Binder replacements at the helical face of a Paenibacillus WXG100 protein

A tryptophan in a loop between two helices marks this site on the target, a WXG100 family type VII secretion protein from Paenibacillus. A 67-residue minibinder meets the site with its first and third helices. All the complexes here are models, and the binding outcomes are predicted from them rather than measured.

Target sequence: MATPKVTLDYEGLKKQAGVILKQKTDFDTLIKNVKTTTLNLNQVWDDAAAKNFTEKVNAMDKTFTQFSEALKGLGDHMNNVSDKYKELSLAVIKAQSGF

Starting binder: SESEKEEKKARRREKFEALVKLLDSRPSFGEFMRAARSVLDEVDDDDAEDKILGQAVLAVVLMYAFQ

Predicted starting complex, target first:
């Protein structure tokens, strides 16, 4: 009984890697905006609400950095896998054509 | 009136402070989003301080998503 061969769509994977890396960039911009907001709020409010908000944003710094690094790592890995499968696919096509 | 404007701003600050403190209680999504919407509904887009408050509420929503 023949089993269908599953082939990786390396071009689709490359496209999704680009989406992930753009999301990493957008997330970094979002975090910059959050930090700017802490500065702006503390300029107009001098009370416990503004200080507590700032404390919580600062406590999240490591979490935000780790998420950004994870997105970059995932996107880079997806690109590497896509590139390797493209090389394999092209080599197979060349061998089949007798060139 | 200036007195009414100052009272409304104080109420918005109190609501925002309550929203930030709510993070510590690990609220349900529905409870948190109702509280966040309650603050945003009072933001005047034409007021510079209220624009900053709106951005701050969205930052609190982001922090909730990472809990």

Target residues are marked as such, and all others belong to the binder. Each mutant is made from and compared with the baseline, the best design so far.

1. F16I+A59V+F66A sharply decreases predicted affinity, and no reliable pose emerges. In the baseline, F16 packs against target L41, W45 and F53, while F66 lies among target F27, M60, T63, F64 and F67. Shrinking both rings probably leaves gaps, and valine may crowd target V34 and F53.

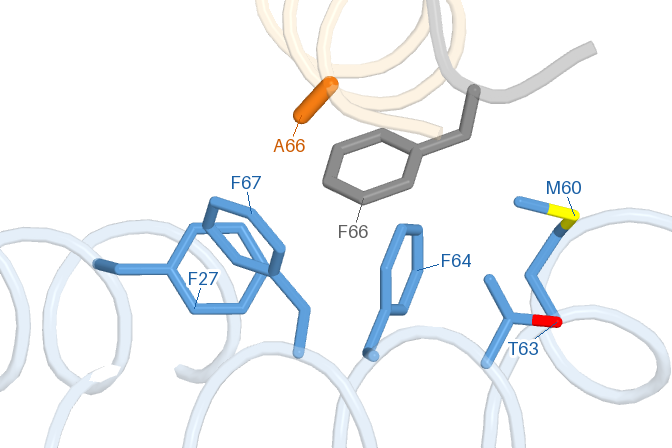
F66A overlaid on the baseline pose near target F27, F64 and F67, with the old side chain gray, the new one orange and target residues blue. Dashes in these pictures mark polar contacts in a single prediction; only those that persist from model to model count as bonds in the text.

2. With V20E+D24Y+A56S+F66Y, predicted affinity falls steeply and the placement becomes uncertain. Tyrosine cannot keep the salt bridge from D24 to target K56. V20 and A56 both touch target F53, so their polar replacements, like the added hydroxyl at 66, would face hydrophobic surface.

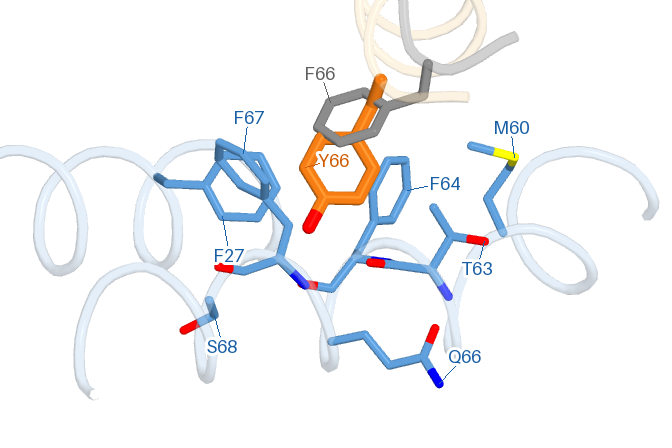
F66Y overlaid on the baseline pose, with target F27, M60, F64 and F67.

3. R13A+L23A+E49D+Q55N brings a large decrease in predicted affinity, without a dependable complex. Every side chain gets shorter. Alanine gives up the reach of R13 to target W45, aspartate may miss the hydrogen bond E49 makes to that residue, and asparagine may fall short of target T37.

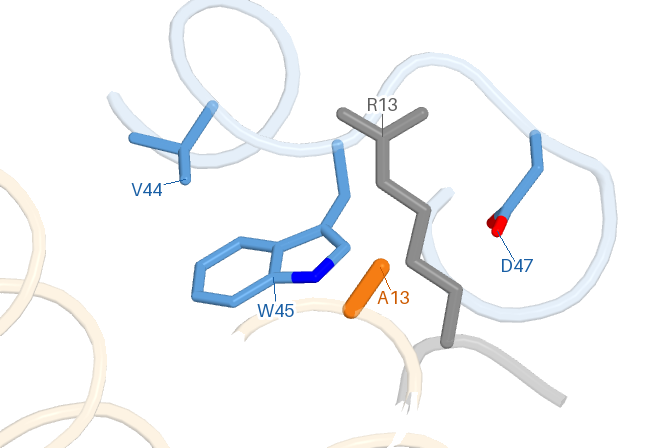
R13A beside target V44, W45 and D47.

4. Predicted affinity drops far for F16Y+V20I+E49K+A56E, which cannot be placed with confidence. Lysine reverses the charge of the hydrogen-bonding E49. Glutamate at 56 would press a charge against target F53, where the enlarged residues at 16 and 20 must also fit.

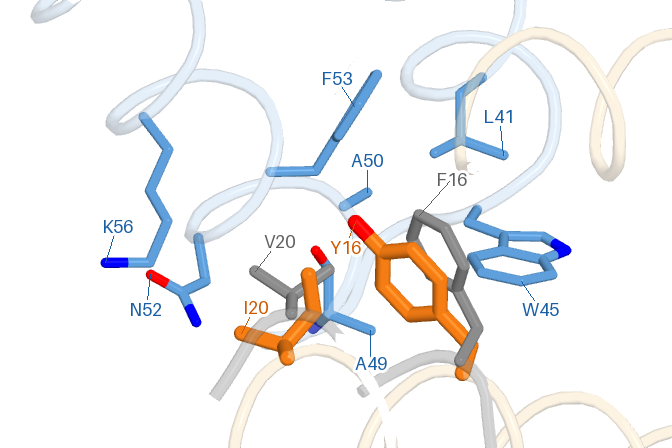
F16Y and V20I overlaid on the baseline pose, with target L41, W45 and F53.

5. R13Y+E17K+L53F decreases predicted affinity. Y13 stays on target W45 and adds a hydrogen bond to target D47, K17 stays on target A49, and the new phenylalanine reaches target L41. However, E49 loses its hydrogen bond to target W45 and V20 leaves target N52, suggesting that the added bulk disturbs the neighbors.

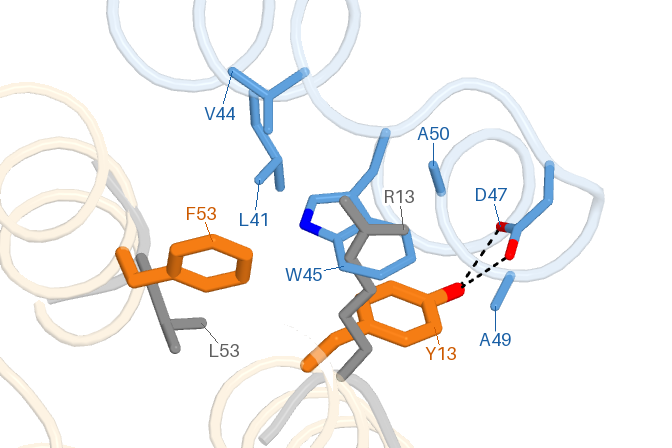
R13Y and L53F near target L41, W45 and D47.

6. For F16M+K21Q+E49A, the decrease in predicted affinity is large and the pose unresolved. K21 only grazes target N52, so the other replacements are likelier causes. Methionine lacks the flat ring that F16 sets against target W45 and F53, and alanine has no side-chain group for hydrogen bonding.

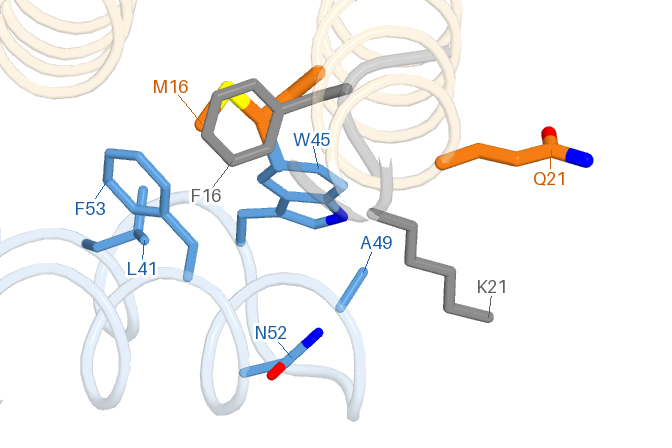
F16M and K21Q with target W45, N52 and F53.

7. F16M+D24P+I52R+F66S cuts predicted affinity heavily, leaving no trustworthy arrangement. Both phenylalanine rings go, and proline removes the salt bridge while probably straining the first helix. Arginine brings a charge to where I52 packs on target N40, L41 and V44.

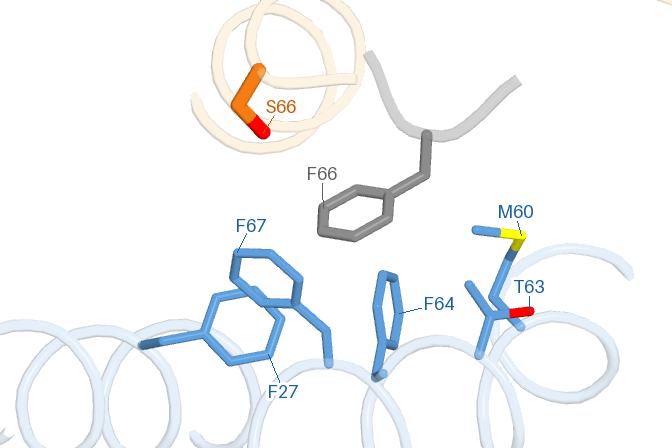
F66S overlaid on the baseline pose, with target F27, F64 and F67.

8. Predicted affinity is much lower with E17A+V20R+D24N+A56S, and the binding mode is unclear. V20 sits against target N52, F53 and K56. Arginine there, with D24 neutralized, could turn attraction to that lysine into repulsion.

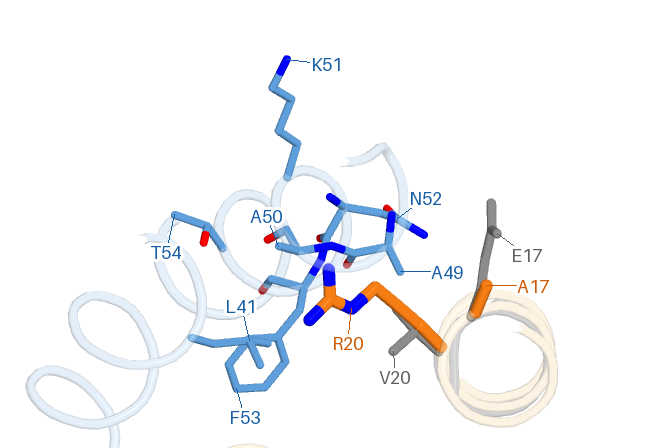
V20R and E17A overlaid on the baseline pose, with target A49, N52 and F53.

9. R13M+V20E+E49F also decreases predicted affinity greatly, with no settled pose. Greasier side chains around target W45 might seem suitable, but phenylalanine cannot supply the hydrogen bond of E49. Glutamate at 20 again puts a charge beside target F53.

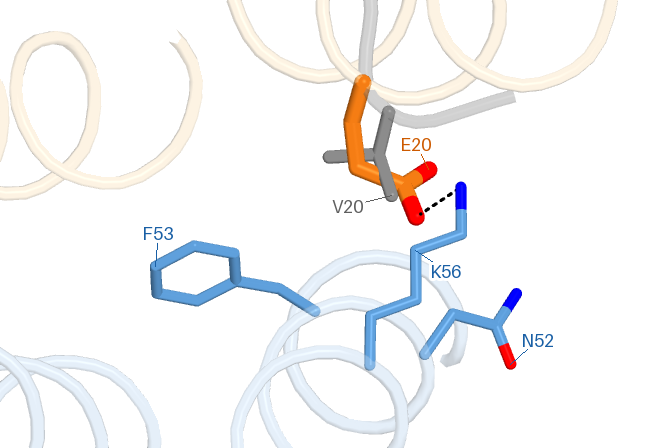
V20E beside target N52, F53 and K56.

10. A48R+Q55E+V60L+F66L increases predicted affinity and becomes the baseline. E55 adds a hydrogen bond to target T37, L60 stays on target F53, and R48 brushes target Q43 and V44. L66 keeps target F27, F64 and F67 while giving up target M60 and T63. Elsewhere some packing is traded, and hydrogen bonds form from E17 to target N52 and from Q67 to target K56. The binder may seat better overall, though no single replacement can be credited.

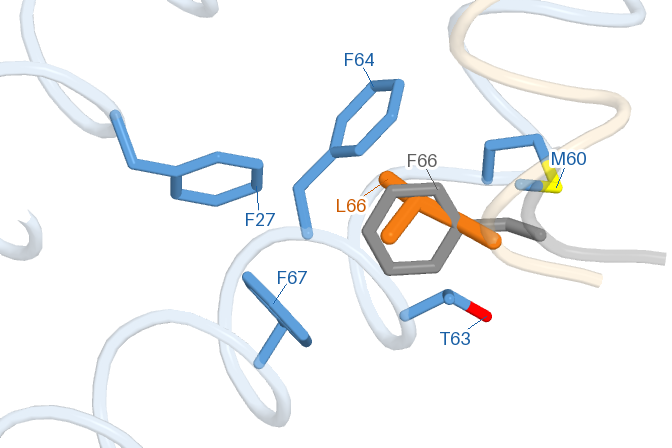
F66L among target F27, M60, T63, F64 and F67.

11. A56E+A59W+L62M+L66I produces a steep decrease in predicted affinity and no credible complex. Both alanines face target F53, probably with little room for glutamate or tryptophan. The milder changes at 62, on target L30, and at 66 cannot be judged separately.

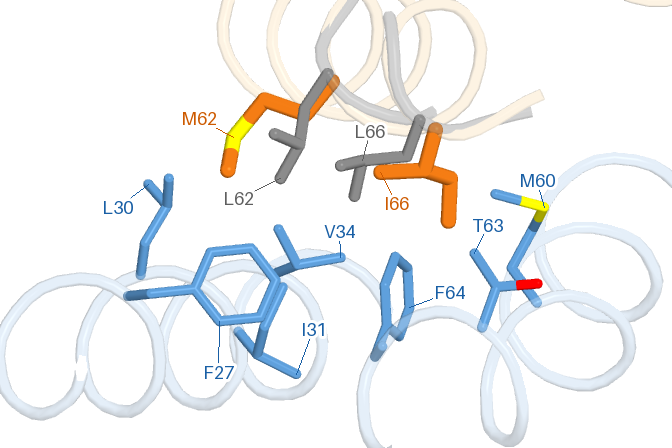
L66I and L62M overlaid on the baseline pose, with target F27, L30 and F64.

12. With E17K+I52E+M63L+Q67L, predicted affinity decreases markedly and the pose is indeterminate. The hydrogen-bonding E17 and Q67 are both replaced, and glutamate would sit against target L41 and V44. Leucine may not match the reach of M63 across target K56, V57, M60 and F64.

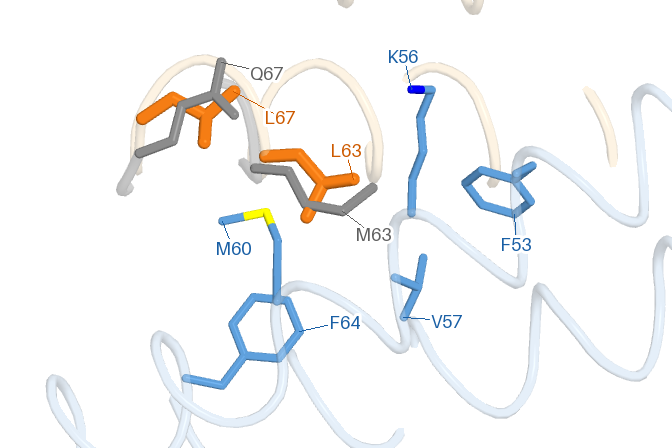
M63L and Q67L near target K56, V57, M60 and F64.

13. A large fall in predicted affinity follows E49N+E55Q+A59M+L66H, which finds no convincing position. Asparagine shortens the link to target W45, and methionine may overfill the space by target V34 and F53. Histidine is probably too polar for the phenylalanines around L66, while E55Q merely restores the starting residue.

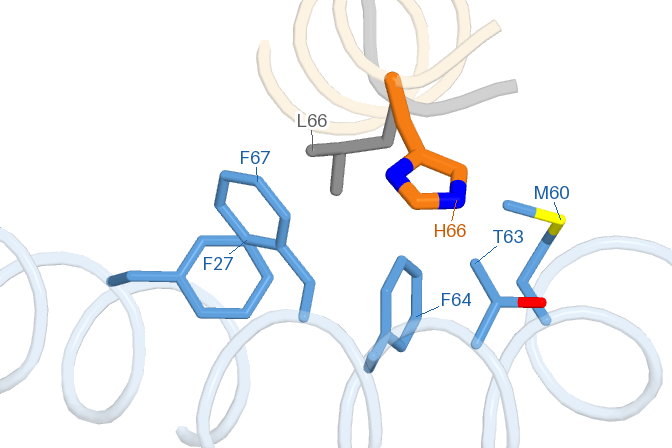
L66H with target F27, F64 and F67.

14. Predicted affinity increases with R12I+E17G+L53A, and the mutant is carried forward. I12 packs on target W45, where R12 made no lasting contact, and A53 still touches that tryptophan. G17 gives up target A48 and N52 and only skims target A49, while R13 loses a salt bridge to target D47. Better hydrophobic fit around the tryptophan may outweigh these losses.

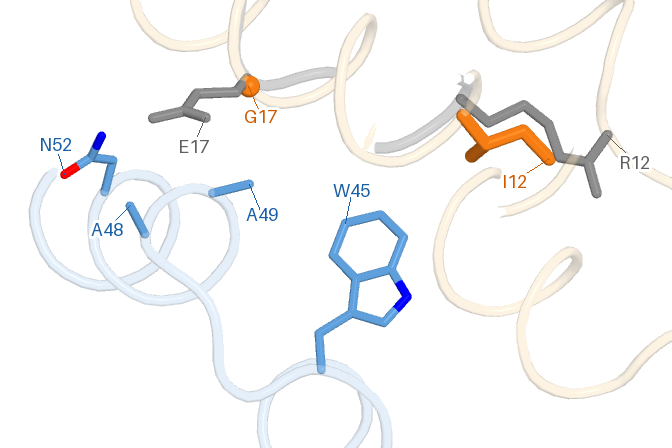
E17G and R12I near target W45, A48, A49 and N52.

15. S28P+F29Y+A35L leaves predicted affinity essentially unchanged, so the baseline stays. These positions lie in the second helix and the loop before it, and none holds a contact with the target before or after.

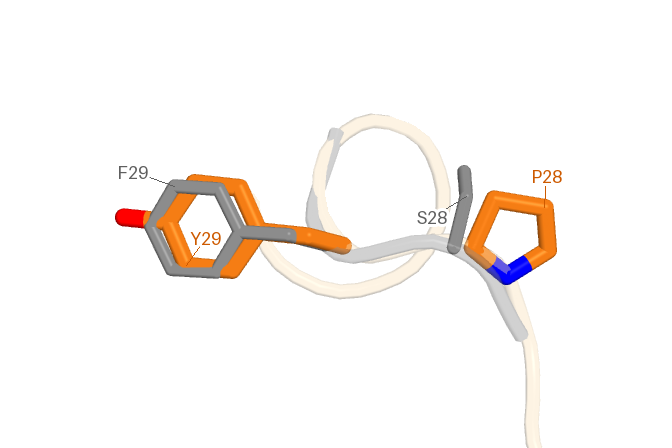
S28P and F29Y, with no target residue close enough to draw.

16. R48A+I52V+L60A lowers predicted affinity. V52 keeps target N40 and L41 but misses target V44, A60 hardly reaches target F53, and the light touch of R48 disappears. Packing of E55 on target T37 and Q67 on target M60 also goes, consistent with a third helix that fills the site less well.

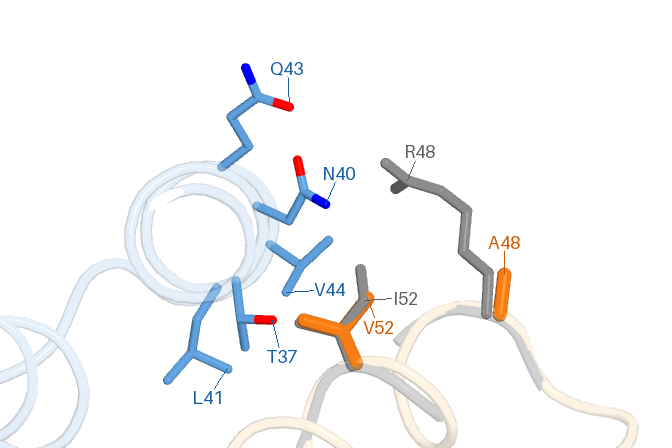
I52V and R48A beside target N40, L41, Q43 and V44.

17. F16L+G17A+E49Y+A53R sends predicted affinity far down, with no firm pose. The ring of F16 and the carboxylate of E49 both leave target W45. A long, charged arginine replaces the alanine against that same residue and may crowd it.

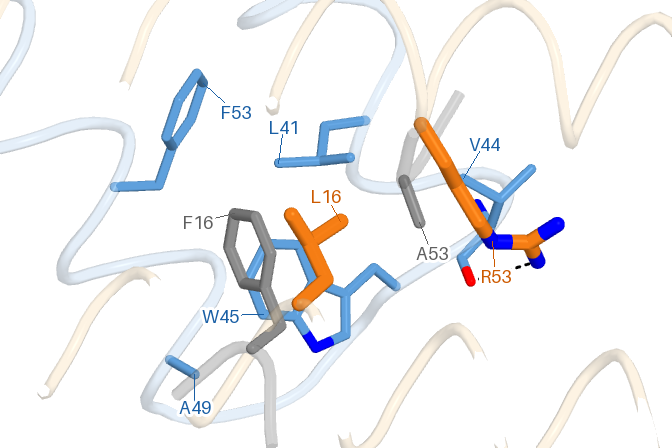
F16L and A53R with target L41, W45 and F53.

18. Under V20P+I52L+L62I+L66A, predicted affinity decreases substantially. P20 leaves target N52 and F53, and L52 keeps target N40 but loses target L41 and V44, suggesting that shape matters as well as size. I62 still meets target L30, whereas A66 only grazes target M60, T63 and F64. I12 comes off target W45 and Q67 off target M60, so both ends loosen.

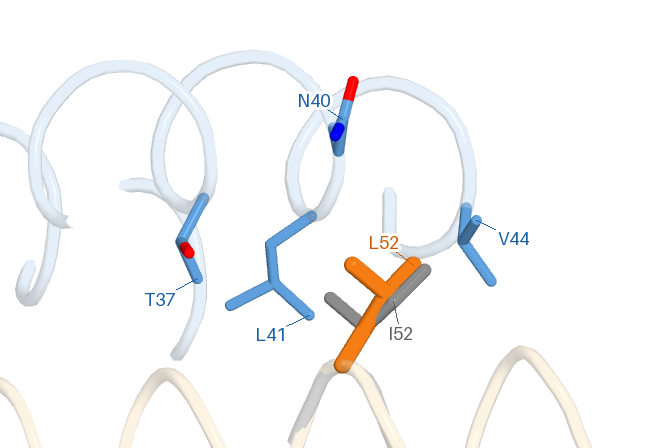
I52L beside target T37, N40, L41 and V44.

The best design is mutant 14, carrying R12I+E17G+A48R+L53A+Q55E+V60L+F66L. Its predicted affinity is far above that of the starting binder, and its interface is modeled with confidence.

Final binder: SESEKEEKKARIREKFGALVKLLDSRPSFGEFMRAARSVLDEVDDDDREDKIAGEAVLALVLMYALQ

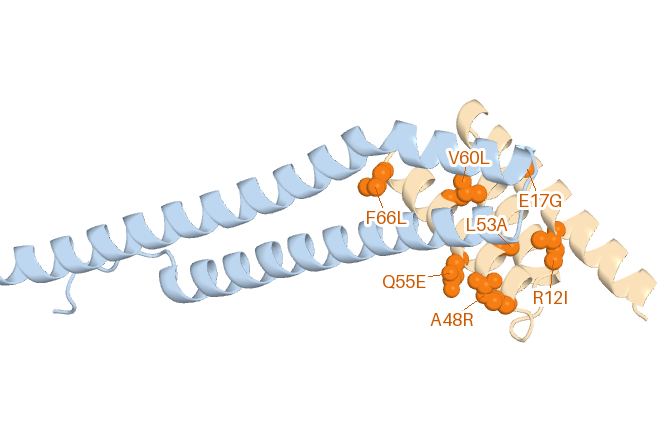
The final complex, with the target pale blue, the binder pale orange and side chains that differ from the start as orange spheres.

The predictions favor a close hydrophobic fit along both target helices, though replacements always came in groups and each preference is an inference. Around target W45, they favor isoleucine at 12, arginine at 13, phenylalanine at 16, alanine at 53 and a hydrogen-bonding glutamate at 49. Target L41 and V44 suit isoleucine at 52. Target F53 is best covered by valine at 20, leucine at 60 and small alanines at 56 and 59. Farther along, L62, M63 and L66 supply sizable nonpolar side chains for target L30, M60 and the phenylalanine cluster. Polar contacts complete the interface, with D24 and Q67 on target K56 and E55 on target T37.

The predictions argue against charge at 20, 52 or 56, extra bulk at 56 or 59, small or polar residues at 66, and proline in the first helix. Every mutant that replaces F16 or E49 has much lower predicted affinity, so both are best kept.